The target is twitching motility protein PilT from Actinomycetota.

Target sequence: MRHLVLDNEAVRALLSTRSSDRKRAVVVEAIAAANGRRVVPTAVRGEAGWRRTDPKSANANRLVAVDDELDRVGADRVVQLRSAVRAASVVDASIALAAERVGAGDDVVEVLTSDAVDLQALAAHARVRVDVVVL

Starting binder sequence: MSRRERLRELLERIYEAARREGMPGIEEKARRYLESGDEEFVRENAFYLLMAAEVVGVDAEELERALRQ

Co-folded model of the target and the binder:
Amino acid sequence: MRHLVLDNEAVRALLSTRSSDRKRAVVVEAIAAANGRRVVPTAVRGEAGWRRTDPKSANANRLVAVDDELDRVGADRVVQLRSAVRAASVVDASIALAAERVGAGDDVVEVLTSDAVDLQALAAHARVRVDVVVL
Amino acid sequence: MSRRERLRELLERIYEAARREGMPGIEEKARRYLESGDEEFVRENAFYLLMAAEVVGVDAEELERALRQ
């Protein structure tokens, strides 16, 4: 299966109403190609300003309806990931955590980002295969 | 031409454009409608298909009108 986890730039592109945004085209294709789960970490929604109760978000909510919440156990995993990748932010580590939770077995989890360096390093420490795709 | 025929014509354009542009996800979604004629699938994915039309250069307003009827 191929799953999708959204980062901040993917969320901004998905919420954009501008029709010619190349980043939005990549996100739309990734959503179509995902035959597994599509999730957004709650920290990503917070940083990107995605309020699910906003009427303007209704369509994005339908495309990616599932949050990955950072809980108490997840926070400990974020600490471990950031110890392994010291430059990584909490948001980046929560994206890697979301990938670990949504992926299983031989599944692939795709993450779309504008800056792949920290996420690629985190992917090397993830318990699941993570494909990092640059927007 | 009927709404159904117009919708199918627009989806065919999306399918062909997605193939030319190398967008296999968009291509697959359009293909599923064209092979099945499943209007419920199209309506459930209406916003997605409008975004896909914009991406591949098919008239999204025309598609929106066809979806509304």

All structures and binding outcomes described here are computed predictions, and none has been measured experimentally.

## Step 1: Positions 47 and 54

The binder receives leucine in place of Phe47 and aspartate in place of Glu54, both in its third helix. The starting design cannot be placed reliably on the target, so neither residue has known contacts. Carrying these mutations, the binder is predicted to bind about as well as the starting design. Its placement stays uncertain, and the starting design remains the running best.

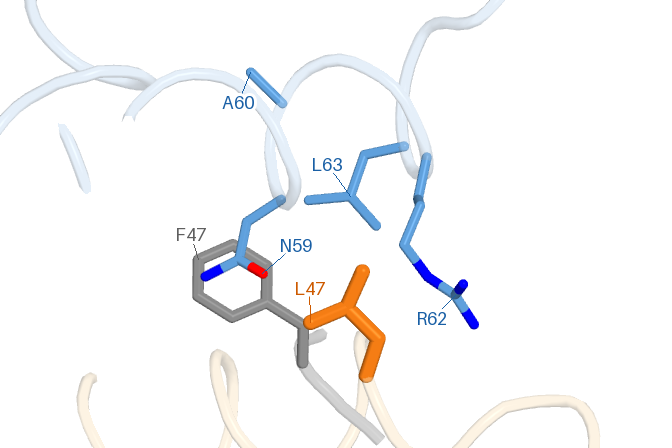
Leucine in place of Phe47 near target Asn59, Arg62 and Leu63, with the old side chain gray, the new one orange and target residues blue. Throughout, dashed lines are the polar contacts of just the one model drawn; the text goes by what most predictions agree on, which may be fewer bonds.

## Step 2: Position 25

The mutation is alanine in place of Gly25, in the second helix of the still unplaced binder. Bearing this substitution, the binder is predicted to bind the target far more strongly and becomes the running best. It now adopts a defined pose, with binder Ala25 resting on target Ala32 and Ala33 and making a backbone hydrogen bond to target Glu29. Alanine probably steadies the helix while adding a methyl group suited to this small nonpolar patch.

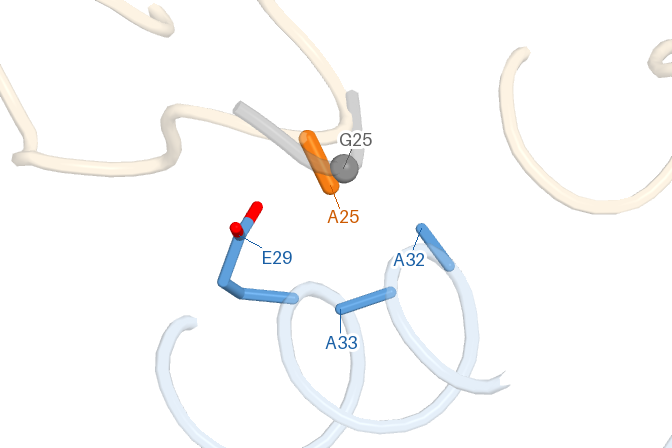
Alanine in place of Gly25, with target Glu29, Ala32 and Ala33.

## Step 3: Positions 23 and 26

This step puts alanine in place of Met23 and arginine in place of Ile26. Met23, in a loop, lies against target Ala25, Val28 and Glu29, while Ile26 contacts target Val28 and Ala32 and makes a backbone hydrogen bond to Glu29. The variant loses much of its predicted affinity and has no reliable pose. Shortening one hydrophobic side chain and charging another could each spoil the packing around target Val28.

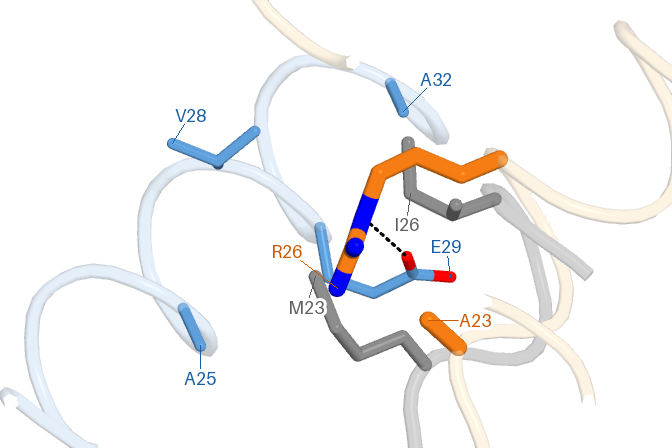
Alanine in place of Met23 and arginine in place of Ile26, with target Ala25, Val28, Glu29 and Ala32.

## Step 4: Position 23

The mutation is leucine in place of Met23, the loop residue spanning target Ala25, Val28 and Glu29. Carrying it, the binder is predicted to bind far worse than the running best. Leu23 reaches only Glu29, and binder Ile26 shifts from target Val28 and Ala32 toward Glu29. Binder Tyr48 also loses target Ile31. With these neighbors, the shorter, branched side chain appears to unsettle the wider interface.

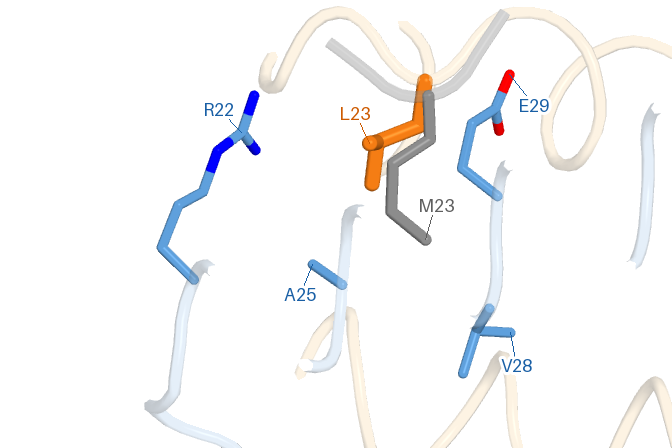
Leucine in place of Met23, with target Ala25, Val28 and Glu29.

## Step 5: Position 47

The binder takes tyrosine in place of Phe47, whose ring leans on target Arg62. Bearing this substitution, it is expected to bind the target far less strongly. Tyr47 touches both Arg62 and Leu63, but binder Ile26 loses target Val28 and binder Tyr48 no longer packs against target Arg38. Accommodating the added hydroxyl may displace the binder.

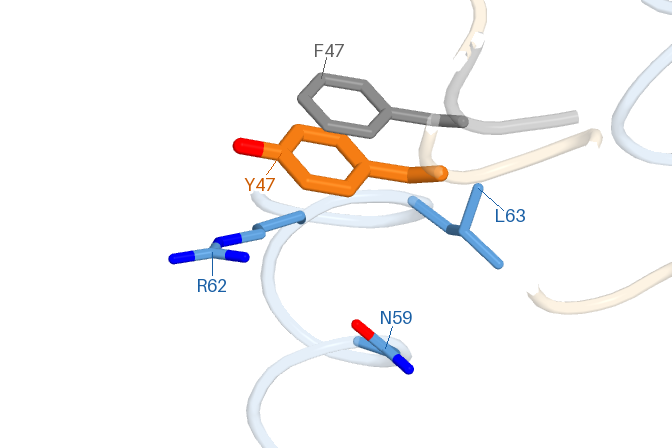
Tyrosine in place of Phe47, with target Arg62 and Leu63.

## Step 6: Position 24

The mutation is tyrosine in place of Pro24, which sits at the start of the second helix against target Glu29. The variant loses a great deal of predicted affinity and can no longer be placed with confidence. Proline may shape the turn into this helix, and a large ring may not fit so close to the target.

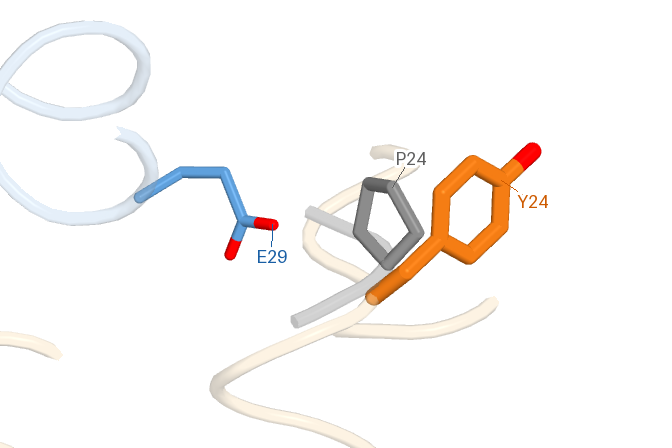
Tyrosine in place of Pro24, with target Glu29.

## Step 7: Positions 23, 29 and 47

This step introduces valine in place of Met23, arginine in place of Lys29 and tryptophan in place of Phe47. Met23 contacts target Ala25, Val28 and Glu29, Lys29 contacts target Ala32, and Phe47 contacts target Arg62. Carrying all three, the binder is predicted to bind far worse than the running best. No dependable pose remains. Extra bulk at position 47 would echo step 5, but the cause cannot be isolated.

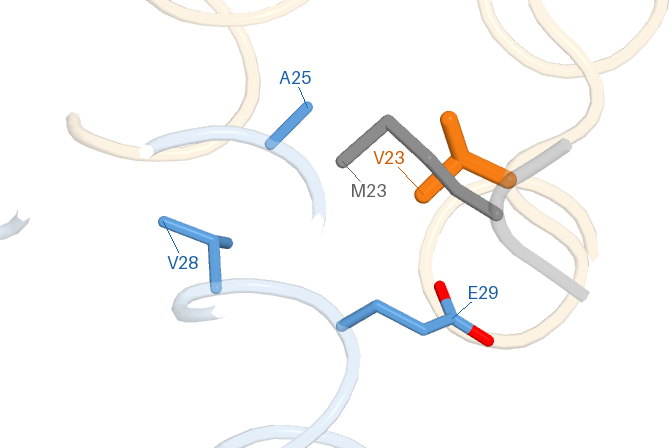
Valine in place of Met23, with target Ala25, Val28 and Glu29.

## Step 8: Positions 25, 26 and 54

The mutations are phenylalanine in place of Ala25, methionine in place of Ile26 and glutamine in place of Glu54. The first two positions together cover target Val28, Glu29, Ala32 and Ala33, whereas Glu54 only grazes target Arg24 and Asn59. Bearing these substitutions, the binder is predicted to bind far less strongly, and its pose becomes uncertain. A ring could crowd the target's alanines, although the other mutations may contribute.

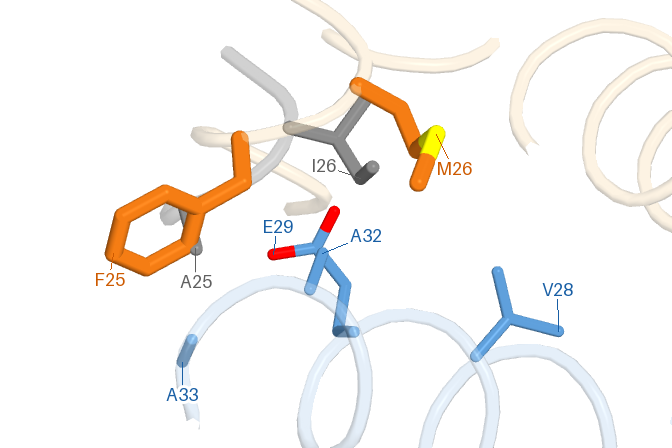
Phenylalanine in place of Ala25 and methionine in place of Ile26, with target Val28, Glu29, Ala32 and Ala33.

## Step 9: Position 51

The mutation is isoleucine in place of Met51, which extends from the third helix to target Val28 and Leu63. The variant suffers a large loss of predicted affinity. Ile51 keeps Val28 but trades Leu63 for Arg24, and binder Ile26 loses target Val28 and Ala32. A new salt bridge from binder Glu21 to target Arg22 does not compensate. Branching next to the backbone probably suits this hydrophobic site poorly.

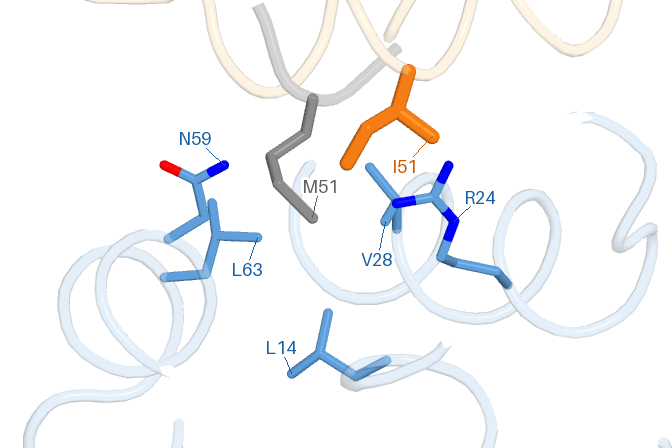
Isoleucine in place of Met51, with target Arg24, Val28 and Leu63.

## Step 10: Position 48

The binder receives glutamate in place of Tyr48, a third-helix residue that lies against target Ile31, Ala32, Arg38 and Leu63 and hydrogen bonds to Arg38. Carrying this mutation, it is predicted to bind better than the running best and replaces it. Glu48 keeps Ala32 and forms a salt bridge with Arg38, in a target loop. The charge pairing apparently outweighs the lost aromatic packing.

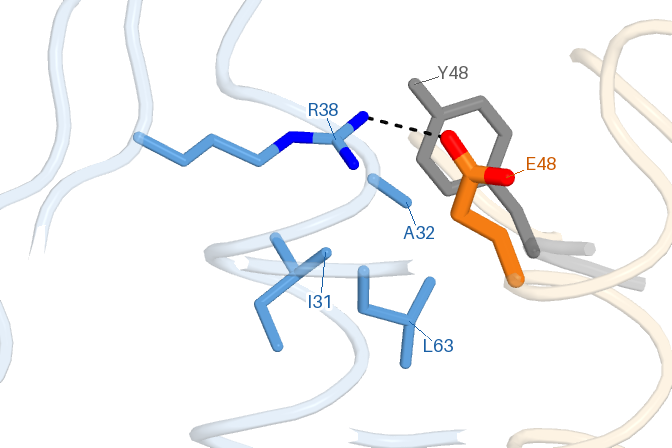
Glutamate in place of Tyr48, with target Ile31, Ala32, Arg38 and Leu63.

## Step 11: Positions 21 and 29

This step puts glutamine in place of Glu21 and proline in place of Lys29. Glu21, in the first helix, makes a backbone hydrogen bond to target Arg22, and Lys29 rests on target Ala32. Bearing both substitutions, the binder is expected to bind far less strongly. Gln21 merely brushes target Ala25, and Pro29 has no lasting contact. Proline may distort the second helix, though losing the charge near Arg22 could also matter.

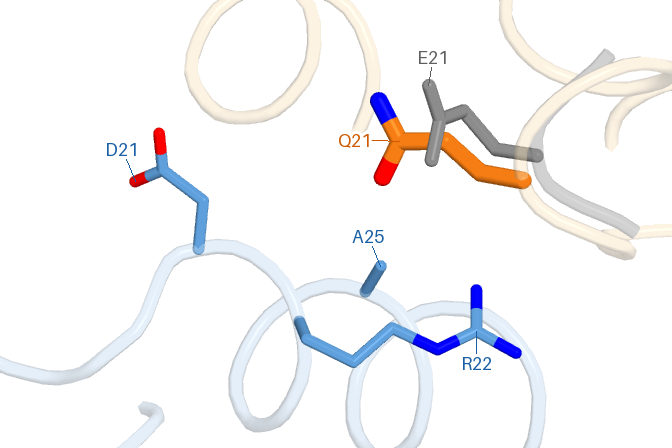
Glutamine in place of Glu21, with target Arg22 and Ala25.

## Step 12: Positions 42 and 47

The mutations are leucine in place of Val42, which has no persistent target contact, and serine in place of Phe47, which now touches target Arg62 and Leu63. The variant gains predicted affinity and becomes the running best. Ser47 contacts Leu63, and Leu42 stays clear of the target. Removing the ring may let the third helix settle more comfortably, but leucine could equally help through the binder's fold.

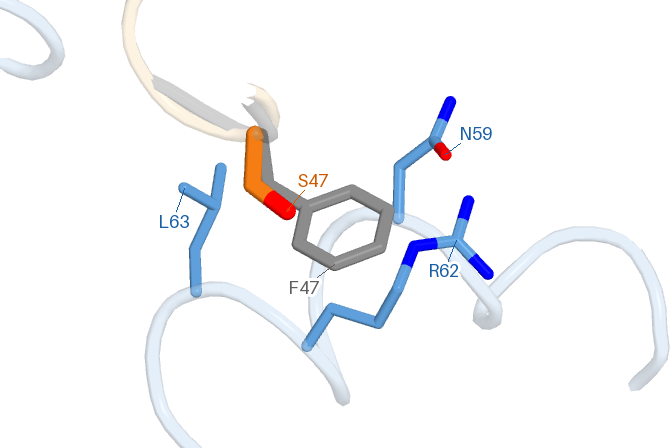
Serine in place of Phe47, with target Arg62 and Leu63.

## Step 13: Position 48

The mutation is lysine in place of Glu48, which pairs with target Arg38 and touches target Ala32 and Leu63. Carrying it, the binder is predicted to bind worse than the running best. Lys48 preserves the packing but brings a positive charge close to Arg38. Repulsion replacing attraction is the likely cause.

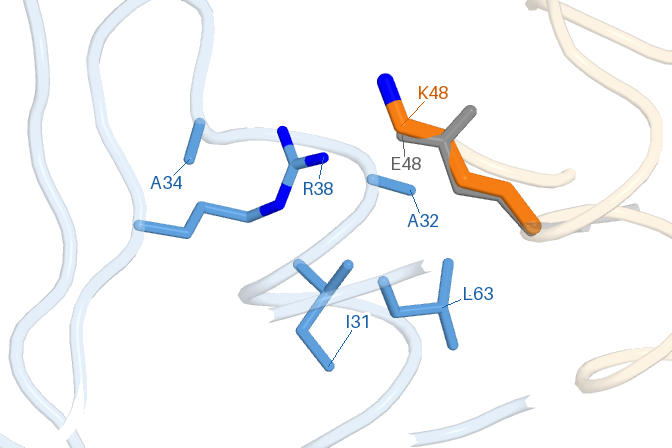
Lysine in place of Glu48, with target Ala32, Arg38 and Leu63.

## Step 14: Positions 23, 49 and 51

This step introduces leucine in place of Met23, phenylalanine in place of Leu49 and leucine in place of Met51. Met23 contacts target Ala25, Val28 and Glu29, Leu49 has no regular target partner, and Met51 contacts target Leu14, Val28 and Leu63. Bearing these substitutions, the binder is predicted to bind more strongly and becomes the running best.

Leu23 keeps target Ala25 and Glu29, Phe49 stays off the interface, and Leu51 meets target Val28, Asn59 and Leu63. Binder Lys29 gains a hydrogen bond to the backbone of target Ala32, while approaching the like-charged Arg38. No single mutation can be credited, but the contrast with step 4 suggests that the effect of Leu23 depends on the surrounding residues.

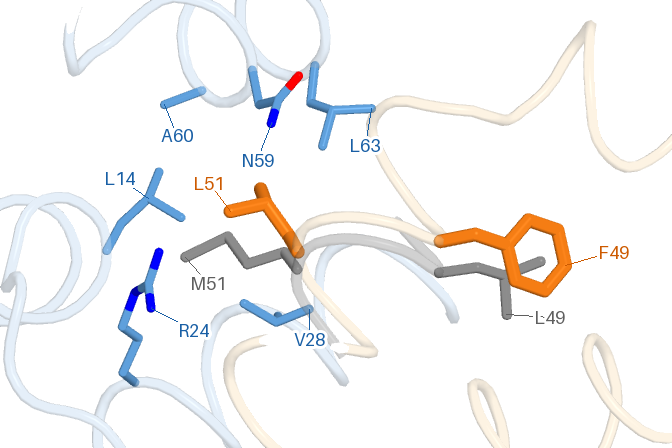
Leucine in place of Met51 and phenylalanine in place of Leu49, with target Leu14, Val28, Asn59 and Leu63.

## Step 15: Position 47

The mutation is alanine in place of Ser47, which now hydrogen bonds to target Asn59 and nestles against Asn59, Arg62 and Leu63. The variant roughly keeps its predicted affinity, and the running best retains serine. Ala47 has the same neighbors without the hydrogen bond, suggesting that small size matters more here than the hydroxyl.

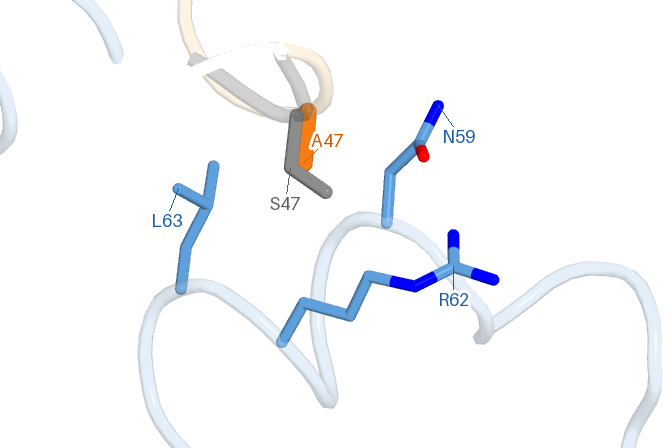
Alanine in place of Ser47, with target Asn59, Arg62 and Leu63.

## Step 16: Position 25

The binder takes leucine in place of Ala25, which faces target Ala32 and Ala33 and bonds through its backbone to target Glu29. Carrying this mutation, it is predicted to bind far worse than the running best. Leu25 keeps these contacts and also packs against Glu29, but binder Ile26 loses its packing there and binder Glu21 loses its bond to target Arg22. The larger side chain probably pries the close-fitting surfaces apart.

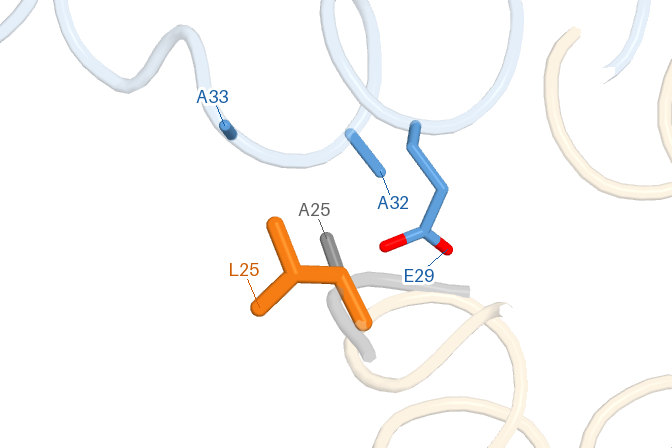
Leucine in place of Ala25, with target Glu29, Ala32 and Ala33.

## Step 17: Positions 23 and 48

The mutations are tyrosine in place of Leu23, which touches target Ala25 and Glu29, and alanine in place of Glu48, which touches target Ala32 and Leu63 and pairs with Arg38. Bearing both, the binder is predicted to bind with essentially unchanged strength, and the running best stands. Tyr23 keeps the same partners, while Ala48 retains only Leu63. The salt bridge disappears, as do hydrogen bonds from binder Glu21 and Lys29, although Lys29 also moves away from target Arg38. These contacts do not clearly explain the tie.

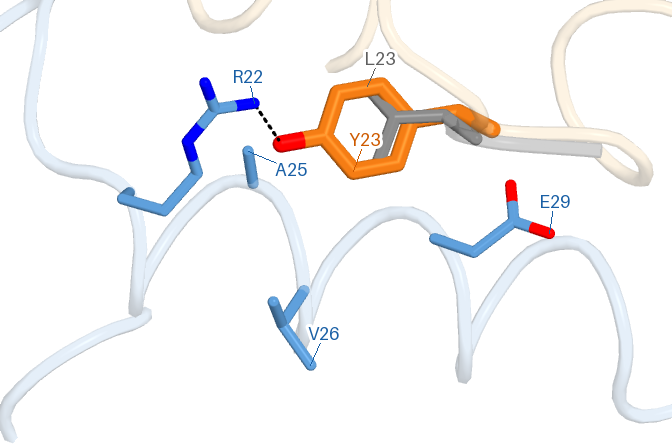
Tyrosine in place of Leu23, with target Ala25 and Glu29.

## Step 18: Position 26

The mutation is alanine in place of Ile26, which packs against target Val28 and Glu29 and makes a backbone hydrogen bond to Glu29. The variant loses much of its predicted affinity. Ala26 keeps only the hydrogen bond, while binder Glu48 loses target Leu63 and binder Leu51 loses target Asn59. Isoleucine's hydrophobic bulk seems to help seat both contacting helices.

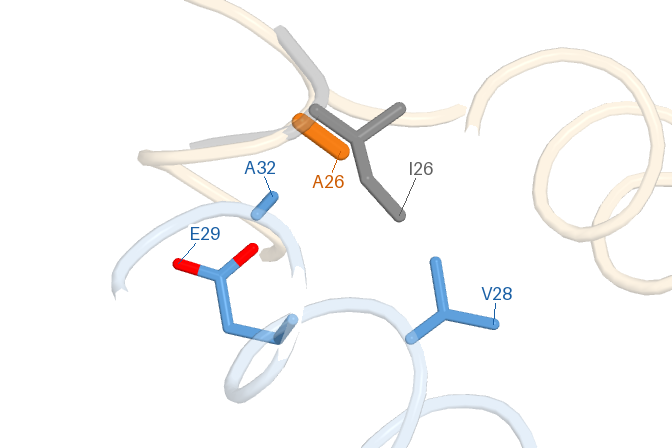
Alanine in place of Ile26, with target Val28 and Glu29.

## Step 19: Positions 25, 47 and 48

This step puts asparagine in place of Ala25, leucine in place of Ser47 and phenylalanine in place of Glu48. The original residues respectively contact the target around Glu29, Ala32 and Ala33, around Asn59, Arg62 and Leu63, and around Ala32, Arg38 and Leu63. Carrying these mutations, the binder is predicted to bind far worse than the running best. Asn25 adds hydrogen bonds to target Glu29 but leaves the alanines, and Leu47 loses target Asn59. Phe48 packs against target Val28, Ile31 and Ala32 without the salt bridge. Crowding and the lost charge pair may both contribute.

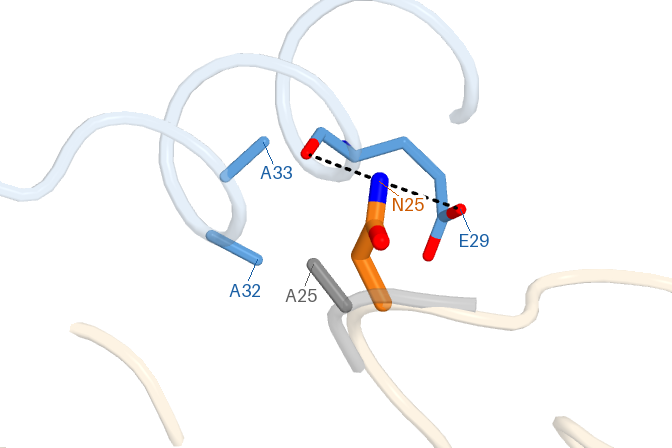
Asparagine in place of Ala25, with target Glu29, Ala32 and Ala33.

## The best design

The design from step 14 is the best overall, with a confidently modelled interface and far stronger predicted binding than the start. It carries Leu23, Ala25, Leu42, Ser47, Glu48, Phe49 and Leu51.

Final binder sequence: MSRRERLRELLERIYEAARREGLPAIEEKARRYLESGDEEFLRENASEFLLAAEVVGVDAEELERALRQ

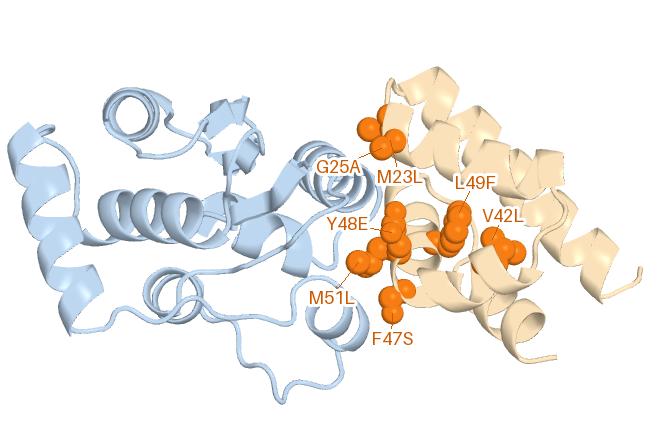
The final complex, with the target pale blue, the binder pale orange and side chains that differ from the start shown as orange spheres.

## What the predictions favor

The predictions favor a close fit against the target helix bearing Val28, Glu29, Ala32 and Ala33. Binder position 25 is best served by alanine, since glycine gives no defined pose and every larger residue tried appears in a much poorer design. Pro24 and the hydrophobic Ile26 are worth keeping, along with the backbone hydrogen bonds from positions 25 and 26 to target Glu29. Binder position 23 accepts methionine, leucine or tyrosine, depending on context.

On the binder's third helix, the favored pattern is serine or alanine at 47, beside target Asn59, Arg62 and Leu63, and leucine or methionine at 51, bridging target Val28 and Leu63. Glutamate at 48 complements target Arg38, although step 17 suggests that this salt bridge is not indispensable. In the final model, binder Glu54 also pairs with target Arg24 and binder Val55 rests on target Arg24, Ala25 and Val28, but neither position is tested alone.

The changes to avoid are added bulk at binder positions 24, 25 and 47, truncation at 26, isoleucine at 51, positive charge at 48 and probably proline at 29. Against this target, the predictions reward side chains that preserve the overall fit more than those that merely add local contacts.